A tyrosine lies at the heart of this site, on a strand it shares with two arginines, and its ring offers a broad surface for a binder to rest against. The target is a mobile element protein from Bacillales, possibly a single domain of it, and the binder is a helical miniprotein of 91 residues.

The target sequence is: MISWLSPDPHLELIHVSSSSESDSLLLTVQSTLSSVSCPKCNKITSKIHSRYARIIQDLPVSGQPVELHLLSRKWFCDKADCSVRIFTERYEGISANGRRTFRAEELLRKIAFSTSCLAAEKVAHAAHIPVSHDTLLAIVRRTELNPEVSPFPRFG

The starting binder is: QNYYFSNKSKKILEELFKLFKEFLKENGLDKEFSEEEIKDSAVQLAKRYENGGDLEKLFKAQLYYFSGADKEDKETIEKYVEKLKKFLEEQ

The two are predicted to dock like this:
Amino acid sequence: MISWLSPDPHLELIHVSSSSESDSLLLTVQSTLSSVSCPKCNKITSKIHSRYARIIQDLPVSGQPVELHLLSRKWFCDKADCSVRIFTERYEGISANGRRTFRAEELLRKIAFSTSCLAAEKVAHAAHIPVSHDTLLAIVRRTELNPEVSPFPRFG
Amino acid sequence: QNYYFSNKSKKILEELFKLFKEFLKENGLDKEFSEEEIKDSAVQLAKRYENGGDLEKLFKAQLYYFSGADKEDKETIEKYVEKLKKFLEEQ
Repeated sequence: MISWLSPDPHLELIHVSSSSESDSLLLTVQSTLSSVSCPKCNKITSKIHSRYARIIQDLPVSGQPVELHLLSRKWFCDKADCSVRIFTERYEGISANGRRTFRAEELLRKIAFSTSCLAAEKVAHAAHIPVSHDTLLAIVRRTELNPEVSPFPRFG
Repeated sequence: QNYYFSNKSKKILEELFKLFKEFLKENGLDKEFSEEEIKDSAVQLAKRYENGGDLEKLFKAQLYYFSGADKEDKETIEKYVEKLKKFLEEQ
């Protein structure tokens, strides 16, 4: 049994494996919801448009790096007068397009701003959330350019 | 909606779409997914790749998603991962 807690109460762990290359936990997760509300009109839909995988870094568990294999879905809004026809489900703690959970990104940001990016890379590795120095630089630049960026996209 | 892809990413999108269709047909799943859904899945992976994602990991995870938890065929999935790797080496 692993001690991973989902950032979203409806995100279920369905498979656990490990990577021999990185000694990472590979956690396959998906939403338990069989229907969702359209972000524009709030009509409930159960009509899935498509399914795709996302790979997302999370905080380590018991000294092992964690990689989430998130099974994501897009849904149809079939209300005739709604301007939204297709929308992607959203999850607490995970942005629409990010490659890290919010909690993992927050930790990396604190590390990146505490020391040089080369030293920060070594600290992140020792903390079992491996990241390149170039990625840390990108986090710093993204934070400086967009200090209050919303993690949730707007649906039109 | 039109998404702009680089020429390299357009070639990758086309290959992903082709490989997904072949994988699904080989595993008897080609009637479970519409061609539109398969193409959208390829588009999503190509977008993640263009934004710095690891295409081989994304592709492998997608094949597991298509086959379902109780229908995993490790040998067939690895075969298709190798096909993608060879395609990428040629690029």

The tyrosine is the target's Y52, with R51 and R54 close by. The binder meets this stretch with its second and third helices and the loop between them. All structures and all shifts in binding described here come from computation, and none has been checked by experiment. Substitutions always refer to the binder, and each design is built on the current lead, initially the starting binder.

With E36Q and N51D in place, the target is predicted to be engaged far more weakly than by the current lead. Both positions are in helix 2, where E36 only grazes the target's H49 and N51 its R99. The variant has no reliable modelled pose, and such light contacts do not explain the loss.

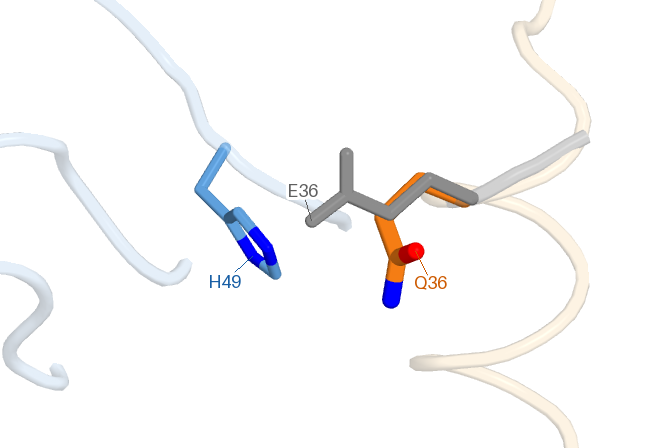
E36Q near the target's H49, with the variant laid onto the earlier pose, the old side chain in gray, the new one in orange and the target in blue. In every panel, a dashed line is a polar contact in that particular model; the discussion ignores those that don't recur across predictions.

The L58M and A61S variant shows sharply reduced binding in the prediction. In helix 3, L58 rests against the target's R54 and I55, while A61 brushes its A53 and H69. No dependable pose emerges. A more flexible methionine or a polar serine may unsettle this packing, but their effects cannot be separated.

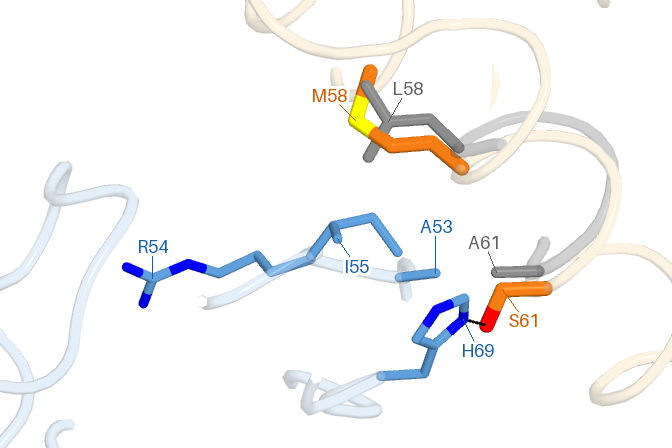
L58M and A61S with the target's A53, R54, I55 and H69.

The binder with S41E, R48Y and G52Y is expected to underperform the current lead by a wide margin. In helix 2, S41 hydrogen bonds to the backbone of the target's R51, and R48 to its Y52 and N97. The loop residue G52 bonds through its own backbone to the target's R99. The variant cannot be placed with confidence, perhaps because larger side chains crowd the spaces held by serine and glycine.

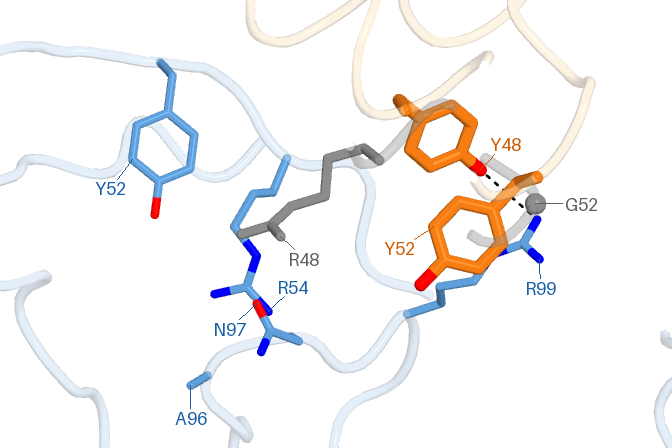
R48Y and G52Y with the target's Y52, R54, A96, N97 and R99.

The predicted effect of K60Y on binding is strongly positive. Neither lysine nor tyrosine keeps steady contact with the target from this helix 3 position. Elsewhere, however, the binder's F33 now lies against the target's R51, and its Y64 against T28. The new ring may help organize the binder's helices, though the contacts leave the mechanism open. K60Y is carried forward in the new lead.

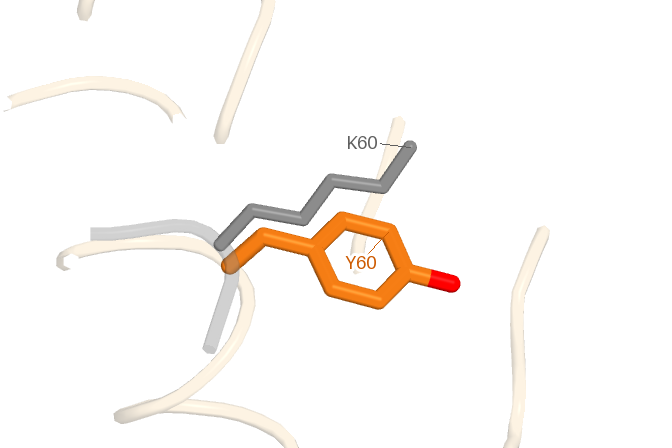
K60Y, with no target residue near enough to be drawn.

With E32D and Q62N in place, the target is engaged less well than by the current lead, according to the prediction. E32, in a loop, loses a faint touch on the target's R51. In helix 3, Q62 lies against the target's Y52 and hydrogen bonds to the backbone of both R51 and A53. The shorter asparagine keeps the packing and the bond to A53 but misses R51, suggesting that reach matters here. The binder's R48 also loses its bond to the target's N97.

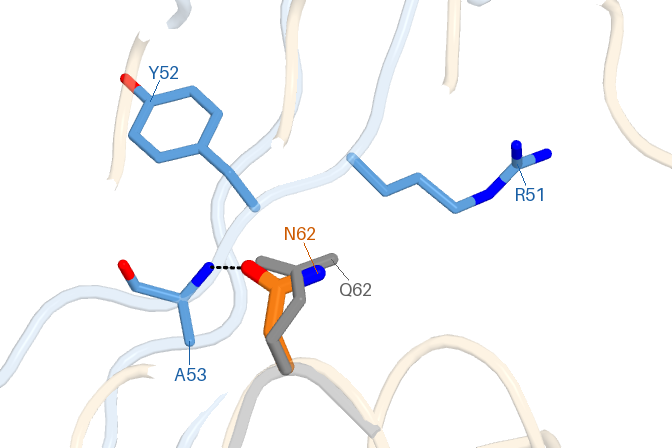
Q62N with the target's R51, Y52 and A53.

The E37D, K57G and L58F variant shows much weaker computed binding. In the lead, E37 of helix 2 forms a salt bridge with the target's R51, bonds to its backbone and sits against S50. K57 of helix 3 pairs with the target's E67, next to the patch covered by the binder's L58. Shortening the acid, deleting the lysine's side chain and enlarging the leucine could each do harm, and no trustworthy pose remains to tell them apart.

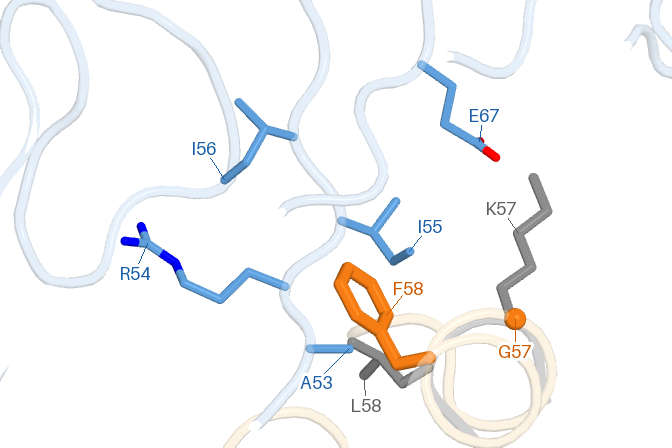
K57G and L58F laid onto the earlier pose, with the target's A53, R54, I55, I56 and E67.

The binder with K57M alone is predicted to fall far short of the current lead. Methionine finds packing against the target's I55 and H69, but the salt bridge to E67 is gone. Because methionine is roughly lysine's length without its charge, the result suggests that the charge pairing is worth more here than added hydrophobic contact.

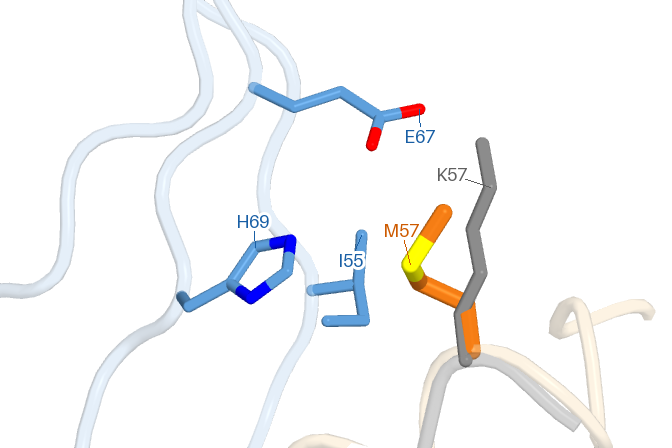
K57M with the target's I55, E67 and H69.

The modelled effect of S41A and Q44E on binding is positive. In helix 2, A41 gives up serine's hydrogen bond to the target's R51 backbone and only skims R51 and Y52. E44 keeps glutamine's packing against the target's Y52 and K74 and adds a salt bridge to K74. The binder's R48 also gains a bond to the backbone of the target's A96. The new charge pair is a plausible source of the gain, though neither substitution is tested alone. Both join the lead.

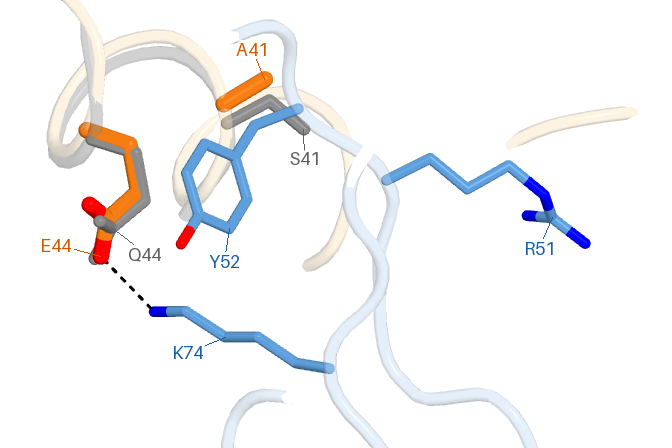
S41A and Q44E with the target's R51, Y52 and K74.

With N7E in place, the target is predicted to be engaged about as well as by the current lead. This helix 1 position has no lasting contact with the target before or after, so the added charge has no evident partner there. The lead keeps N7.

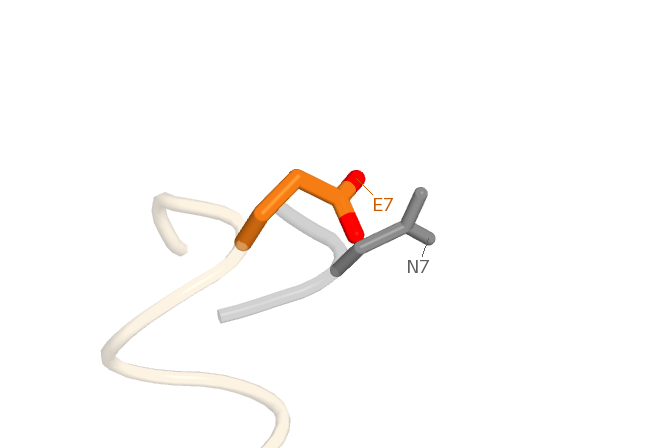
N7E, with no target residue within drawing range.

The L45Y variant shows a steep drop in predicted binding. L45, in helix 2, scarcely reaches the target's A53, yet tyrosine here leaves the complex without a credible pose. There may be no room for the ring, either against the target or between the binder's helices. A residue with little target contact can still be hard to replace.

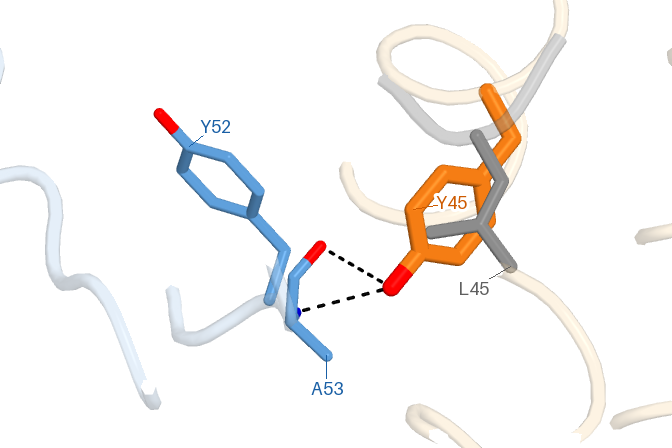
L45Y with the target's Y52 and A53.

The binder with E36T and K57L is computed to trail the current lead badly. In this lead, E36 hydrogen bonds to the target's H49, and K57 still pairs with its E67. The variant's pose is uncertain, and blame cannot be assigned to one substitution. Still, leucine cannot form a salt bridge, so the loss fits what glycine and methionine suggest about position 57.

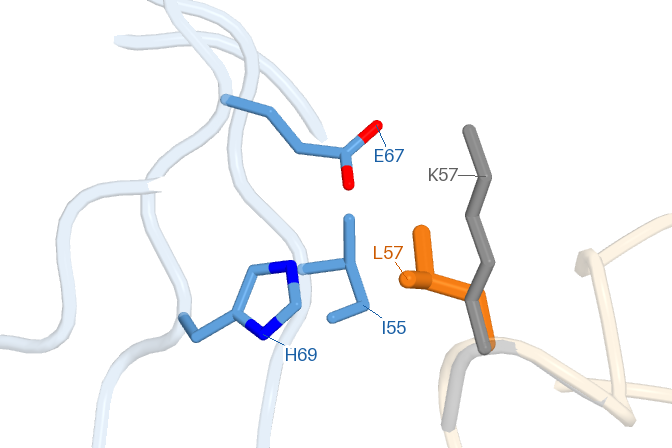
K57L laid onto the earlier pose, with the target's I55, E67 and H69.

The expected effect of N51W and Y64H on binding is roughly neutral. In helix 2, W51 trades a glancing contact with the target's R99 for packing on N97. In helix 3, H64 lies against the target's H15, whereas tyrosine lay against T28. The binder's R48 loses its bond to the target's A96. These positions may be tolerant, or gains and losses may cancel. Neither substitution is kept.

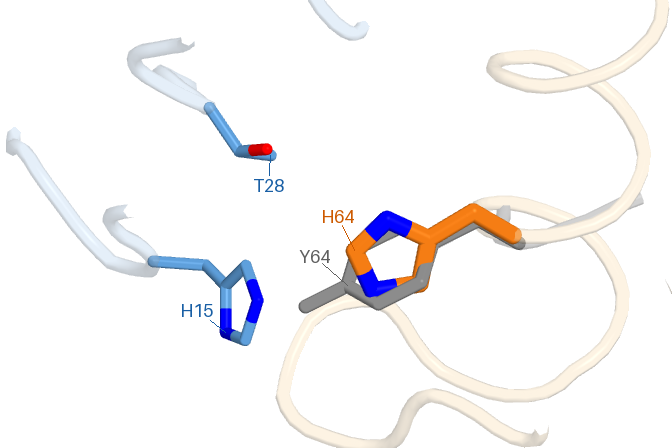
Y64H with the target's H15 and T28.

With E36P and D40N in place, the modelled hold on the target is weaker than the current lead's. Proline loses the hydrogen bond to the target's H49 and may also strain helix 2. One turn along, N40 still rests on the target's H49 and S50, but lacks aspartate's hydrogen bond to S50 and salt bridge to K74. The binder's K47 now sits near that same target lysine, positive against positive. This part of the target appears to prefer acidic partners.

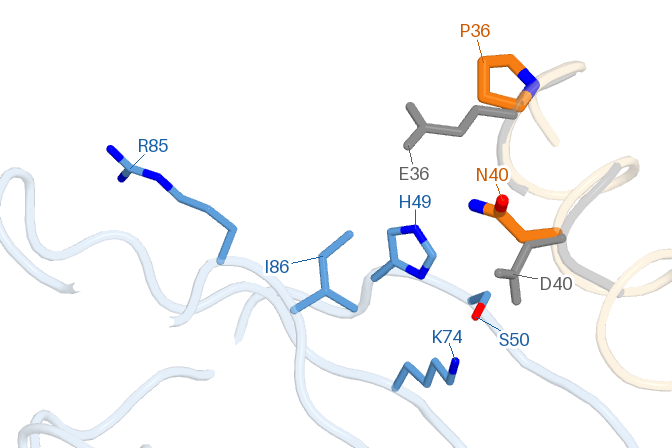
E36P and D40N with the target's H49, S50, K74, R85 and I86.

The R48Q, G53E and A69K variant shows improved binding in the prediction. R48 packed on the target's Y52 and R54 and bonded to its A96, but held a positive charge close to R54. Neutral Q48 keeps the R54 packing and hydrogen bonds to the backbone of the target's A53. In the loop, G53 hardly reached the target's R99, whereas E53 forms a salt bridge with it and leans on I55. K69, in another loop, loses alanine's faint contacts with the target's I14 and L71. Less repulsion and a new charge pair could both contribute, and all three substitutions pass into the lead.

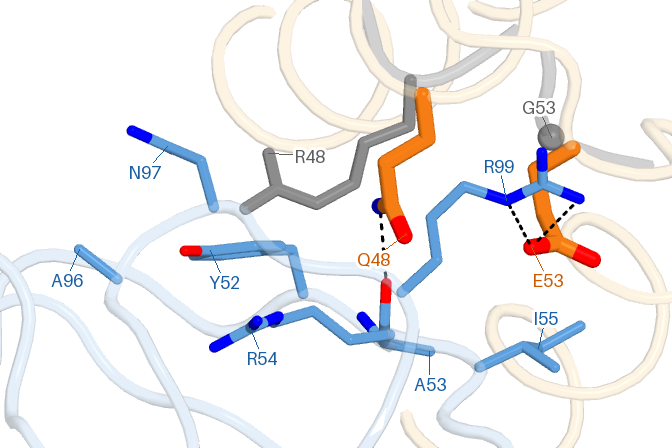
R48Q and G53E with the target's Y52, A53, R54, I55, A96, N97 and R99.

The binder with E36W, E44K and Y65F is predicted to bind far less well than the current lead. W36 lies against the target's H49 and F76, but gives up glutamate's hydrogen bond to H49 and salt bridge to R85. K44 reverses the charge that paired with the target's K74. In helix 3, F65 still touches the target's R51 and L71, but loses packing on Y52 and S72 and, lacking a hydroxyl, the bonds to the backbone of L71 and S72. The binder's Q48 and E53 also slip off the target's R54 and I55, although E53 gains packing on R99. Each substitution removes polar pairing, so any of them could contribute.

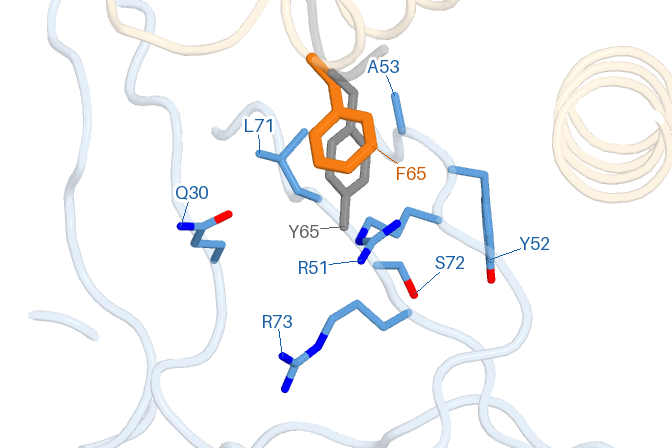
Y65F with the target's Q30, R51, Y52, A53, L71, S72 and R73.

The best design overall carries S41A, Q44E, R48Q, G53E, K60Y and A69K. It has a confidently modelled interface and is predicted to bind far better than the starting binder.

Its sequence is: QNYYFSNKSKKILEELFKLFKEFLKENGLDKEFSEEEIKDAAVELAKQYENGEDLEKLFYAQLYYFSGKDKEDKETIEKYVEKLKKFLEEQ

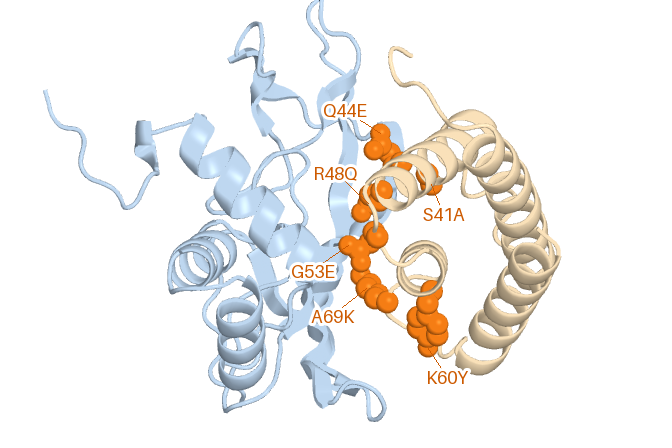
The final complex, with the target in pale blue, the binder in pale orange and side chains that differ from the start as orange spheres.

For this target, the predictions favor a binder that answers its charges and hydrogen bonds to its strand backbone. Acids suit the basic surface: the binder's E36 faces the target's H49 and R85, E37 faces R51, D40 and E44 face K74, and E53 faces R99. The target's E67 calls for the opposite charge, supplied by K57. Glutamines at binder positions 48 and 62 reach the strand around the target's Y52, while the binder's Y65 offers both a ring for packing and a hydroxyl for the backbone of the target's L71 and S72. Many of these preferences are inferred from combined substitutions, so they are less certain than the one for K57.

The predictions also favor keeping L58 against the target's I55, small residues at binder positions 41, 52 and 61, and tyrosine at 60, whose benefit seems indirect. They argue against an uncharged residue at 57, a bulky ring at 45, shorter or neutral replacements for the interface acids, and positive charges beside the target's R54 or K74.